The target was the ribonuclease VapC from Actinomycetota.

Target sequence: MAVTNWLIDKSAYTRLVASPDAQAWVERIERGLVRMSTVTRLQIGYSFRNGPQARSESGAPPLALMPLEYLTPAAEDRAVDVQLQLADRGLHRAPAIPDLLVAAVAEMAGLTVLALDTDFDLIAQVTGQAVERLRR

Starting minibinder sequence: SIEEEVKKILKNSSGPISLILEHFFYQNYNPEDLSKEEVKEKIEDMKAFLKNWKGLSPPEIKAVNLLIDYHEKYLKEQ

The two are predicted to dock like this:
């Protein structure tokens, strides 16, 4: 049967080691079950202090163990469509732009979003996709 | 430096989990680059890691405690 695979959001990534479930997540990362969108990868890269740090971290666990999920035209179209559906409810400004893209990538790839808080719950009300919260 | 001391301690640890833990702690060795609130949050994250992680080796425990002490000293001196 299919094994659950996750698409990690930046919020879960930055606080992963502080979670009571951190050991289970590290094991899943080692198995290649936790993936990362190019959007999230760029958000992480935005926070690097300098080029040497950036290159060192990019070539090492955990980043080196997280396969990338690329944006596709279908995912980009879906993100726009979800934004329009939220706009019909007056809620299109509630999710951040990166959240719309990450959610669309996860939906198109059949991945569960792993996030620190419930920011993706509003999107999931439209899409029905699986979202898992990193415990604190 | 605290960074070199931590690396020496963790160099003797084995396995992929040790390398992953080094990465998460390595990128934030320098509290001078963080706000006071960020340093406090980092300390709390490191303490939570010690509390929750099962089977940490003595070198891993030592390394995390050295990082906690280093950050706590920085806060007291500010």
């Amino acid at each position: 049967m299919a094994v659950t695979n996750w698409l990690i959001d930046k919020s879960a990534y930055t606080r992963l080691v502080a979670s009571p479930d951190a050991q289970a997540w590290v094991e899943r990362i080692e198995r290649g079950l936790v993936r990362m969108s190019t959007v999230t990868r760029l958000q992480i890269g935005y926070s690097f202090r300098n080029g040497p740090q950036a290159r060192s971290e990019s070539g090492a666990p955990p980043l080196a163990l997280m396969p990338l999920e690329y944006l596709t035209p279908a995912a980009e179209d879906r993100a726009v469509d979800v934004q329009l559906q939220l706009a019909d409810r007056g809620l299109h400004r509630a999710p951040a732009i990166p959240d719309l893209l990450v959610a669309a990538v996860a939906e198109m790839a059949g991945l569960t979003v792993l996030a620190l808080d419930t920011d993706f719950d509003l999107i999931a009300q439209v899409t029905g996709q699986a979202v898992e919260r990193l415990r604190r | 430096s605290i960074e070199e001391e931590v690396k020496k301690i963790l160099k003797n640890s084995s396995g992929p989990i040790s390398l992953i833990l080094e990465h998460f702690f390595y990128q934030n060795y320098n509290p001078e680059d963080l706000s006071k609130e960020e340093v406090k949050e980092k300390i709390e994250d490191m303490k939570a890691f010690l509390k929750n992680w099962k089977g940490l080796s003595p070198p891993e425990i030592k390394a995390v405690n050295l990082l906690i002490d280093y950050h706590e000293k920085y806060l007291k001196e500010q």

All structures and outcomes here were computed, not measured, and real binding may differ.

## Mutant 1: I20->V

Binder I20, in helix 2, packed against target V26. With I20->V, predicted binding was about level with the reference (the best design so far, here the starting one), which was retained. Valine touched target V17 as well as V26, while binder H23 lost its hydrogen bond to target Y13. Either branched hydrophobic side chain seemed to suit this spot.

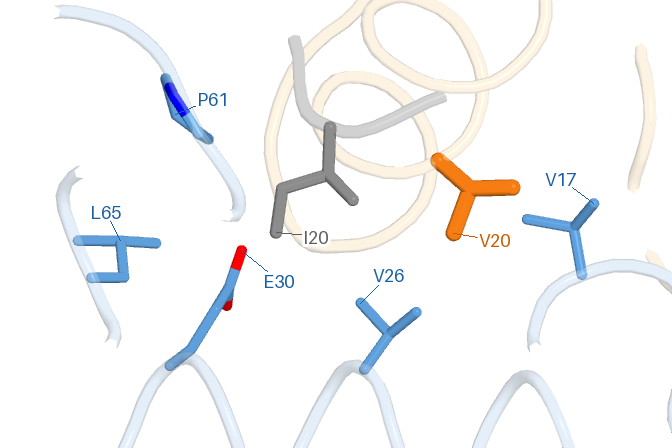
I20->V near target V17 and V26, with the old side chain in gray, the new one in orange and target residues in blue. Only one of the repeated predictions is pictured each time, with dashes for its possible hydrogen bonds; some don't hold up in repeat predictions, and the text doesn't count them.

## Mutant 2: L19->I and N28->S

In binder helix 2, L19 rested on target P61 and N28 had no steady contact. The double mutant was predicted to bind more weakly and was dropped. Isoleucine spread across target V26, E30, P61, P62 and L65, and serine made no lasting contact. Hydrogen bonds from binder H23 to target Y13 and from binder K54 to target Q23 disappeared, possibly outweighing the added packing.

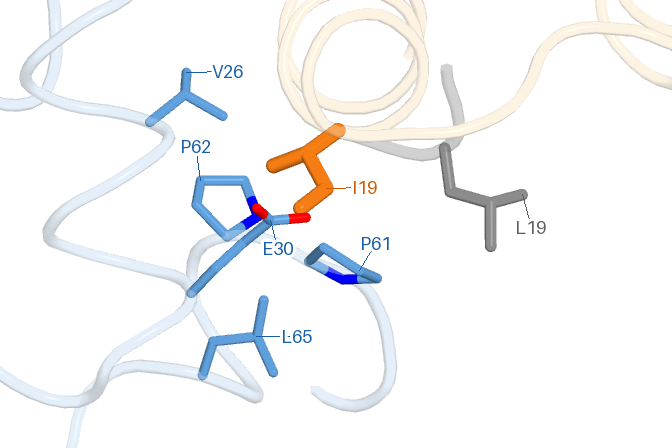
L19->I among target V26, E30, P61, P62 and L65.

## Mutant 3: H23->W and A48->I

Binder H23 hydrogen-bonded to target Y13 and packed on P62, while A48, in helix 3, met target A18. This pair scored below the reference. Tryptophan contacted target Y13, L16, V17, I29, P62 and M66 without the hydrogen bond, and isoleucine stayed on A18. The binder shifted, loosening its hold on target V17, V26 and E30 elsewhere, which suggested that the added bulk fitted poorly.

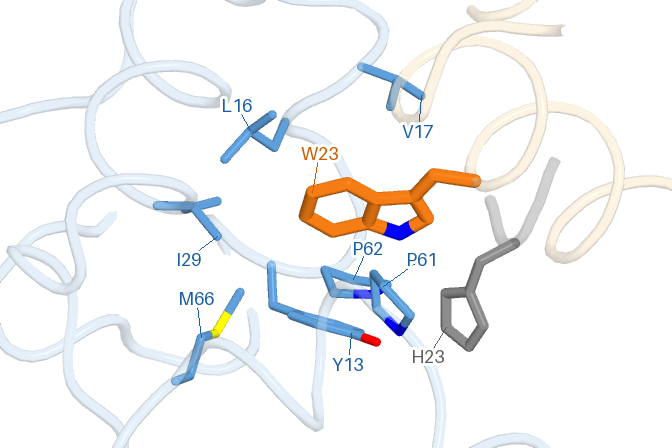
H23->W near target Y13, L16, V17, I29, P62 and M66.

## Mutant 4: I17->V and K54->Y

Binder I17, in helix 2, had no steady partner, and loop residue K54 made a backbone hydrogen bond to target Q23. Together the substitutions were predicted to diminish binding. Valine grazed target E30, while tyrosine kept the hydrogen bond and also packed on Q23. These contacts did not account for the decline.

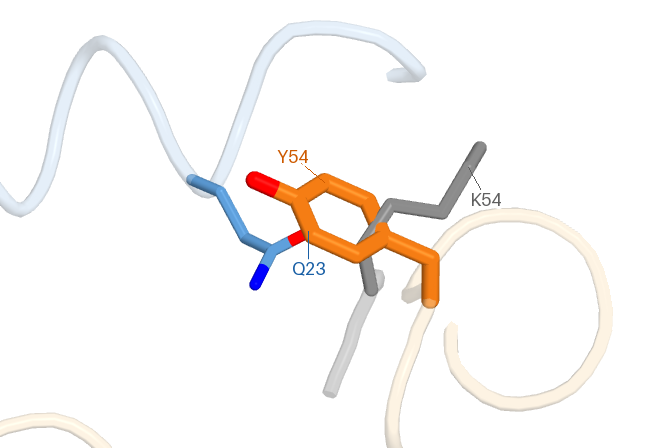
K54->Y beside target Q23.

## Mutant 5: I17->L

This substitution changed only binder I17, which lacked a lasting target contact. Predicted binding hardly moved, so the reference stood. Leucine found no partner either, and binder P16 slipped off target E30. Position 17 appeared to contribute little directly.

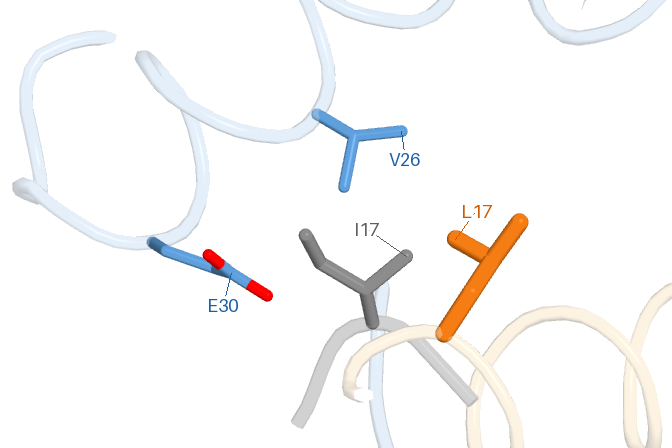
I17->L with target V26 and E30 nearby.

## Mutant 6: A48->Y

The methyl group of binder A48 sat against target A18. Tyrosine here was predicted to bind more weakly and was not kept. The ring reached target P20 as well as A18, but binder N52 lost its own packing on P20. A large side chain may simply have displaced a useful neighbor.

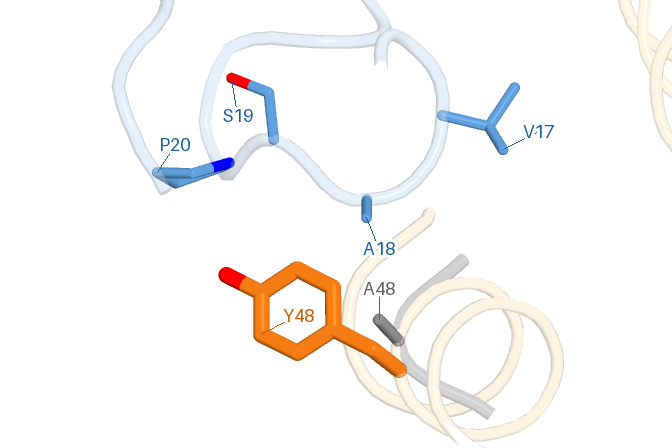
A48->Y near target A18 and P20.

## Mutant 7: W53->A and K54->L

In the loop after binder helix 3, W53 covered target A22, Q23 and V26, and K54 hydrogen-bonded to Q23 through the backbone. The mutant scored far below the reference. No reliable binding pose emerged, so new contacts could not be assigned. Removing the broad indole surface plausibly mattered, though its effect could not be separated from that of K54->L.

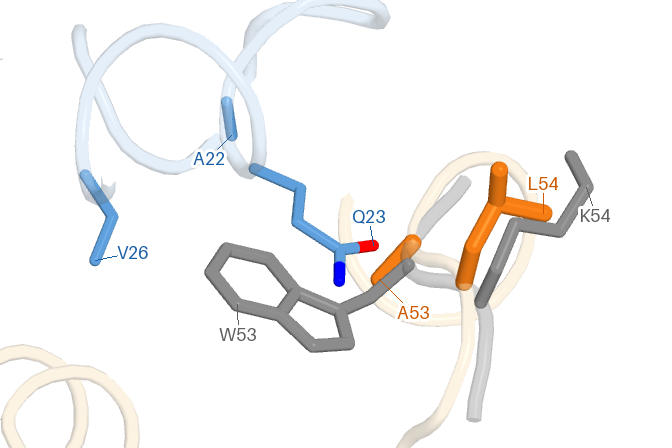
W53->A and K54->L with target A22, Q23 and V26.

## Mutant 8: F49->Y

Binder F49, in helix 3, packed on target V17. Adding a hydroxyl was predicted to diminish binding, and phenylalanine stayed. Tyrosine still met V17, but binder P16 lost touch with target E30. That contact had also vanished harmlessly in mutant 5, so a likelier cost was placing a polar group in hydrophobic surroundings.

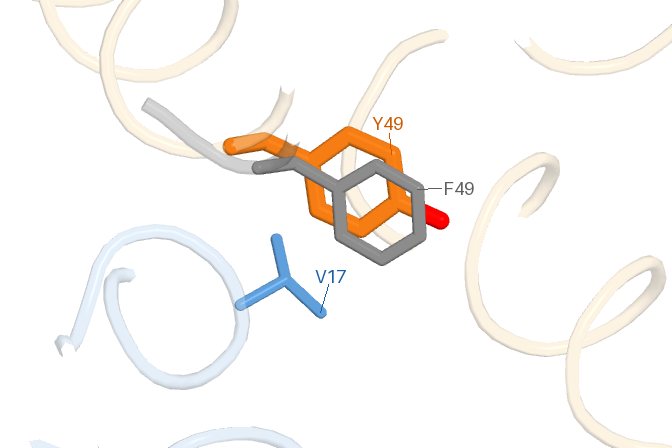
F49->Y against target V17.

## Mutant 9: D33->F and K54->E

Binder loop residue D33 formed a salt bridge with target R49, and K54 had its backbone hydrogen bond to target Q23. Replacing both gave a mutant predicted to bind more weakly, which was discarded. Neither new residue held a steady contact. Phenylalanine cannot pair with arginine as a carboxylate does, and either lost interaction could have contributed.

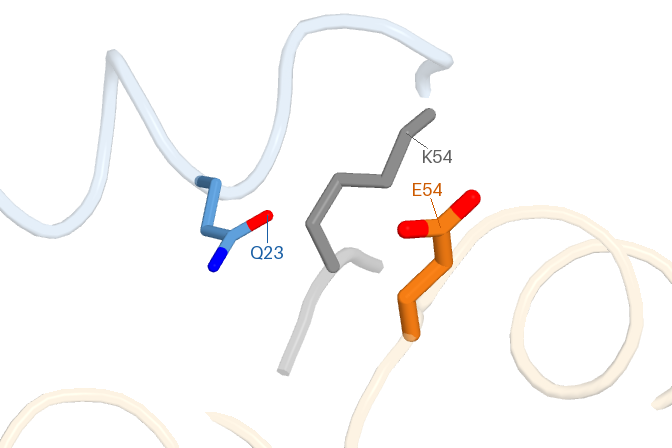
K54->E near target Q23.

## Mutant 10: F24->V

Binder F24, in helix 2, lay against target V17. F24->V was predicted to boost binding and became the reference. Valine kept the V17 contact, while neighboring H23 gained packing on target L16 and V17 and moved its hydrogen bond to the backbone of Y13. The smaller residue probably let the histidine settle more closely.

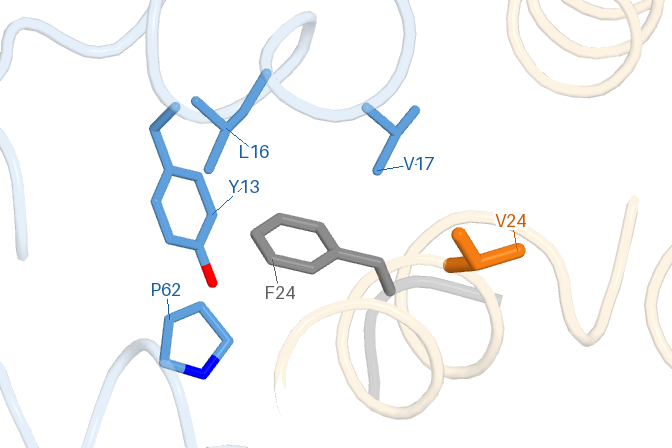
F24->V near target Y13, L16, V17 and P62.

## Mutant 11: L19->Q and Y26->F

In the new reference, binder L19 packed on target V26, E30, P61 and P62. Binder Y26, also in helix 2, hydrogen-bonded to target S56 and packed on S56 and E57. The mutant was predicted to bind much more weakly. In a shifted pose, glutamine retained only P61, phenylalanine had no steady contact, and binder H23 lost its bond to target Y13. Both a polar residue on a largely hydrophobic patch and the missing hydroxyl were plausible causes.

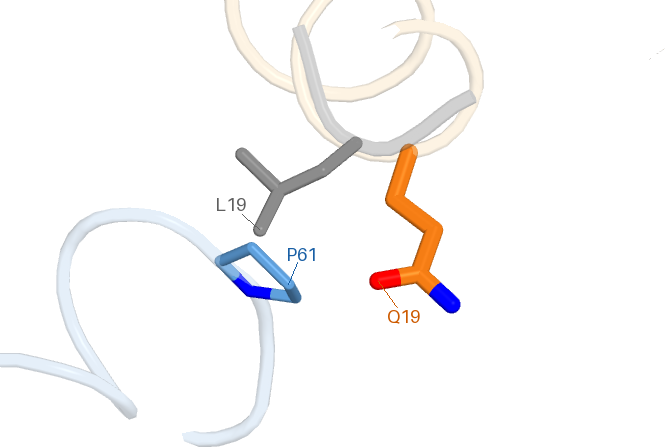
L19->Q near target P61, with the old binder laid onto the new pose.

## Mutant 12: L19->I

Binder L19, lying on target V26, E30, P61 and P62, was now replaced alone. The mutant scored above the reference and took its place. Isoleucine kept those partners and added target L65, while binder E22 gained packing on target P61 and binder Y26 on target A60. Its branched shape seemed to fit the patch better. The decline in mutant 2 may therefore have come from N28->S or from the F24 still present then.

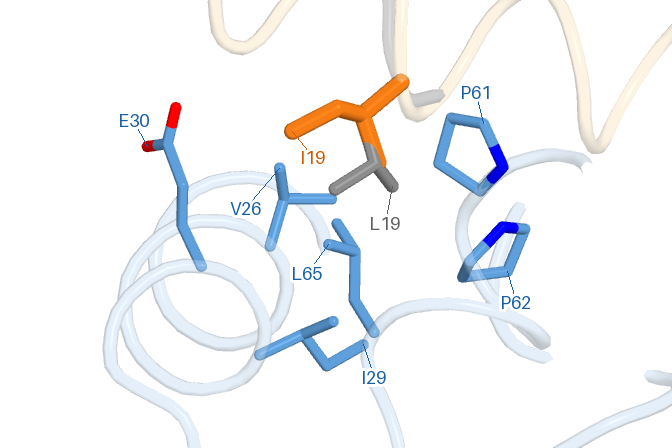
L19->I among target V26, E30, P61, P62 and L65.

## Mutant 13: K54->L

By this stage binder K54 only brushed target Q23. K54->L was predicted to diminish binding sharply and was rejected. Leucine had no steady contact, and binder E22, Y26 and Y29 lost their packing on target P61, A60 and Q53, respectively. The lysine's faint contact could not explain so large a drop, so its role may have been indirect, perhaps in shaping the loop.

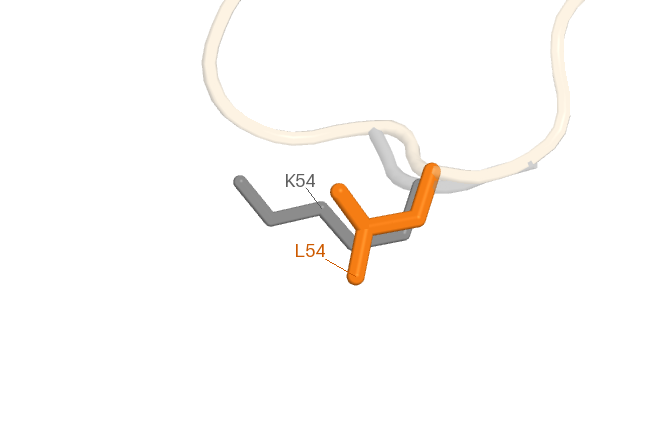
K54->L, with no target residue close enough to be drawn.

## Mutant 14: Q27->T and P59->L

Binder Q27, in helix 2, lightly touched target Y13 and T14, whereas P59, in helix 4, had no steady contact. The pair scored well below the reference. Neither replacement engaged the target, and packing on target A60 and P61 was lost, although binder K54 regained its bond to target Q23. Threonine may have been too short, or removing proline may have altered the binder's backbone.

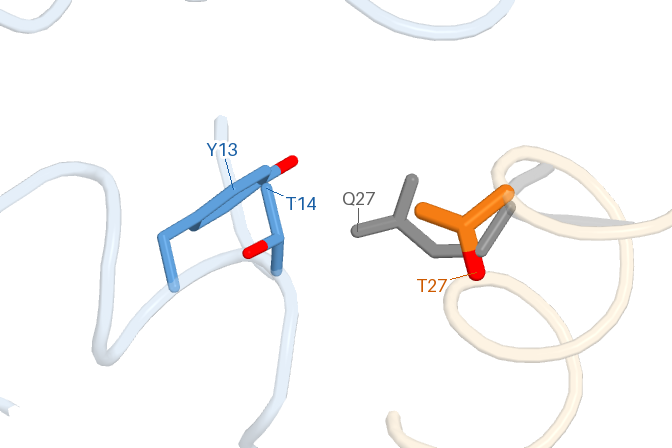
Q27->T near target Y13 and T14.

## Mutant 15: Y26->L and E41->I

Binder Y26 hydrogen-bonded to target S56 and lay on S56, E57 and A60. Binder E41, in helix 3, packed on target R15 and formed a salt bridge with it. This mutant was predicted to bind far more weakly. Leucine lost the tyrosine's contacts, isoleucine touched R15 without pairing with its charge, and binder H23 lost its bond to target Y13. Each substitution removed a polar interaction, which probably contributed to the drop.

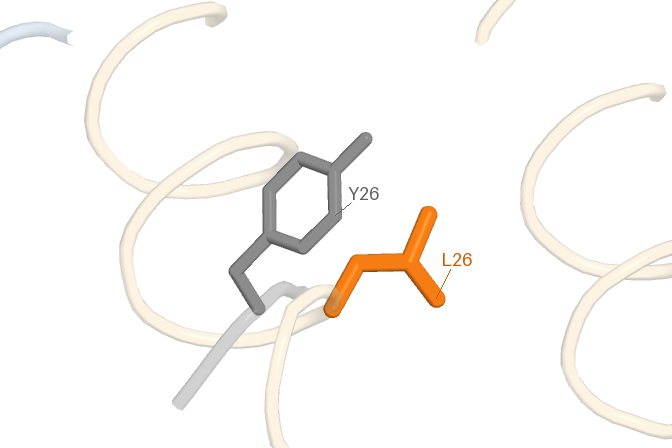
Y26->L, with the old binder laid onto the new pose and no target residue close enough to be drawn.

## Mutant 16: Q27->I

Binder Q27, with its light touch on target Y13 and T14, was changed alone. A large fall in predicted binding followed, and glutamine stayed. Isoleucine instead skimmed target Q53 and E57, while binder I19, E22 and H23 lost packing on target V26, P61 and L16, respectively. As with threonine, branching near the backbone may have suited this site less than a long, flexible polar chain.

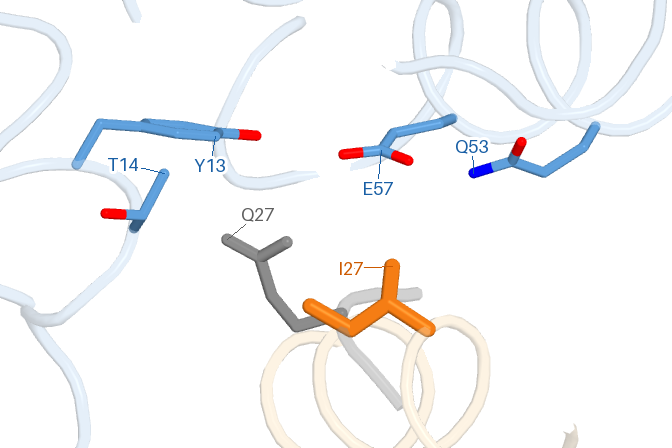
Q27->I with target Y13, T14, Q53 and E57.

## Mutant 17: E22->Q and L34->D

Binder E22, in helix 2, packed on target P61, and loop residue L34 made marginal contact with target R49. The mutant was predicted to bind more tightly, and both substitutions entered the reference. Glutamine stayed on P61, while aspartate formed a salt bridge with R49, as did binder D33. Binder Q27 gained a hydrogen bond to the backbone of target T14. The added charge pairing likely helped, despite binder K42 coming near the like-charged R49, but neither substitution was tested alone.

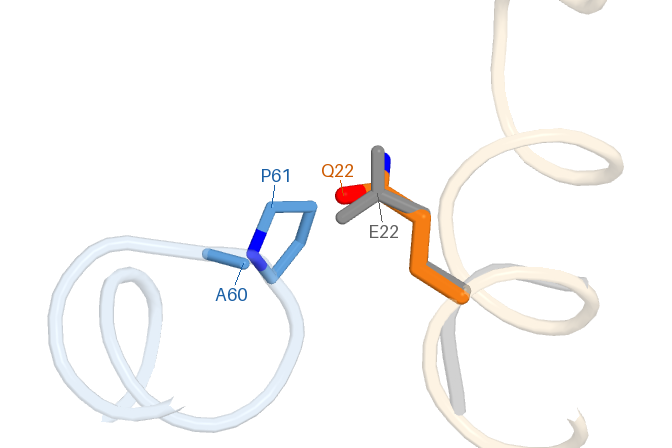
E22->Q beside target A60 and P61.

## Mutant 18: V24->T and Q27->Y

Binder V24 packed on target V17, and Q27 lay on target T14 and hydrogen-bonded to its backbone. The combination scored far below the reference and was set aside. Threonine scarcely reached V17, and tyrosine touched T14 without the hydrogen bond. Binder I20 and H23 also came off V17. Added polarity on this hydrophobic patch and loss of the amide could each have been responsible.

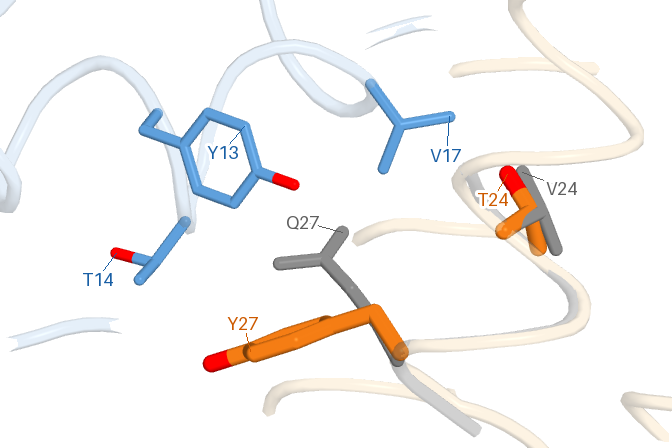
Q27->Y and V24->T near target Y13, T14 and V17.

## The best design and the target's preferences

Mutant 17 was the best overall, carrying L19->I, E22->Q, F24->V and L34->D. It had a confidently modelled interface and was predicted to bind much more tightly than the starting design.

Final sequence: SIEEEVKKILKNSSGPISIILQHVFYQNYNPEDDSKEEVKEKIEDMKAFLKNWKGLSPPEIKAVNLLIDYHEKYLKEQ

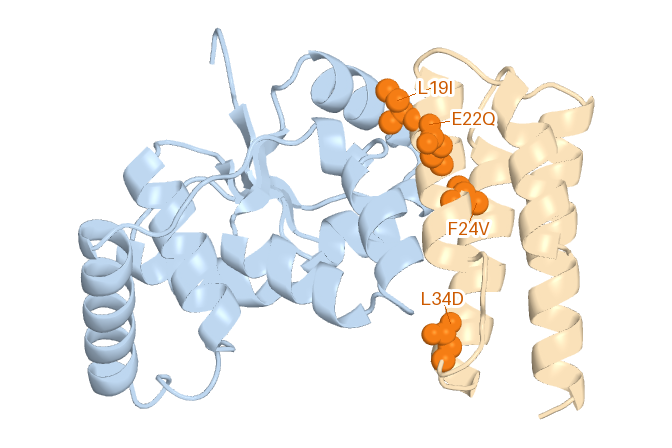
The final complex, with the target in pale blue, the binder in pale orange and side chains that differ from the start as orange spheres.

The predictions favored compact hydrophobic residues on binder helix 2: isoleucine at 19 for the patch around target V26, P61, P62 and L65, isoleucine or valine at 20, and valine at 24 against target V17. Beside them, the preferred designs had hydrogen bonds from binder H23, Y26 and Q27 to the target's Y13 backbone, S56 and T14 backbone, respectively.

Acidic binder residues met the target's arginines: D33 and D34 at R49, E41 at R15, and D45 at R15 and R136. Binder W53 covered target A22, Q23 and V26, with K54 best left in place beside it.

The predictions argued against bulk at binder position 48, a hydroxyl at 49, and hydrophobic replacements at 27 or 54. More tentatively, since these came only in pairs, they disfavored polar residues at 19 or 24, tryptophan at 23, and removal of Y26, W53 or the salt bridges.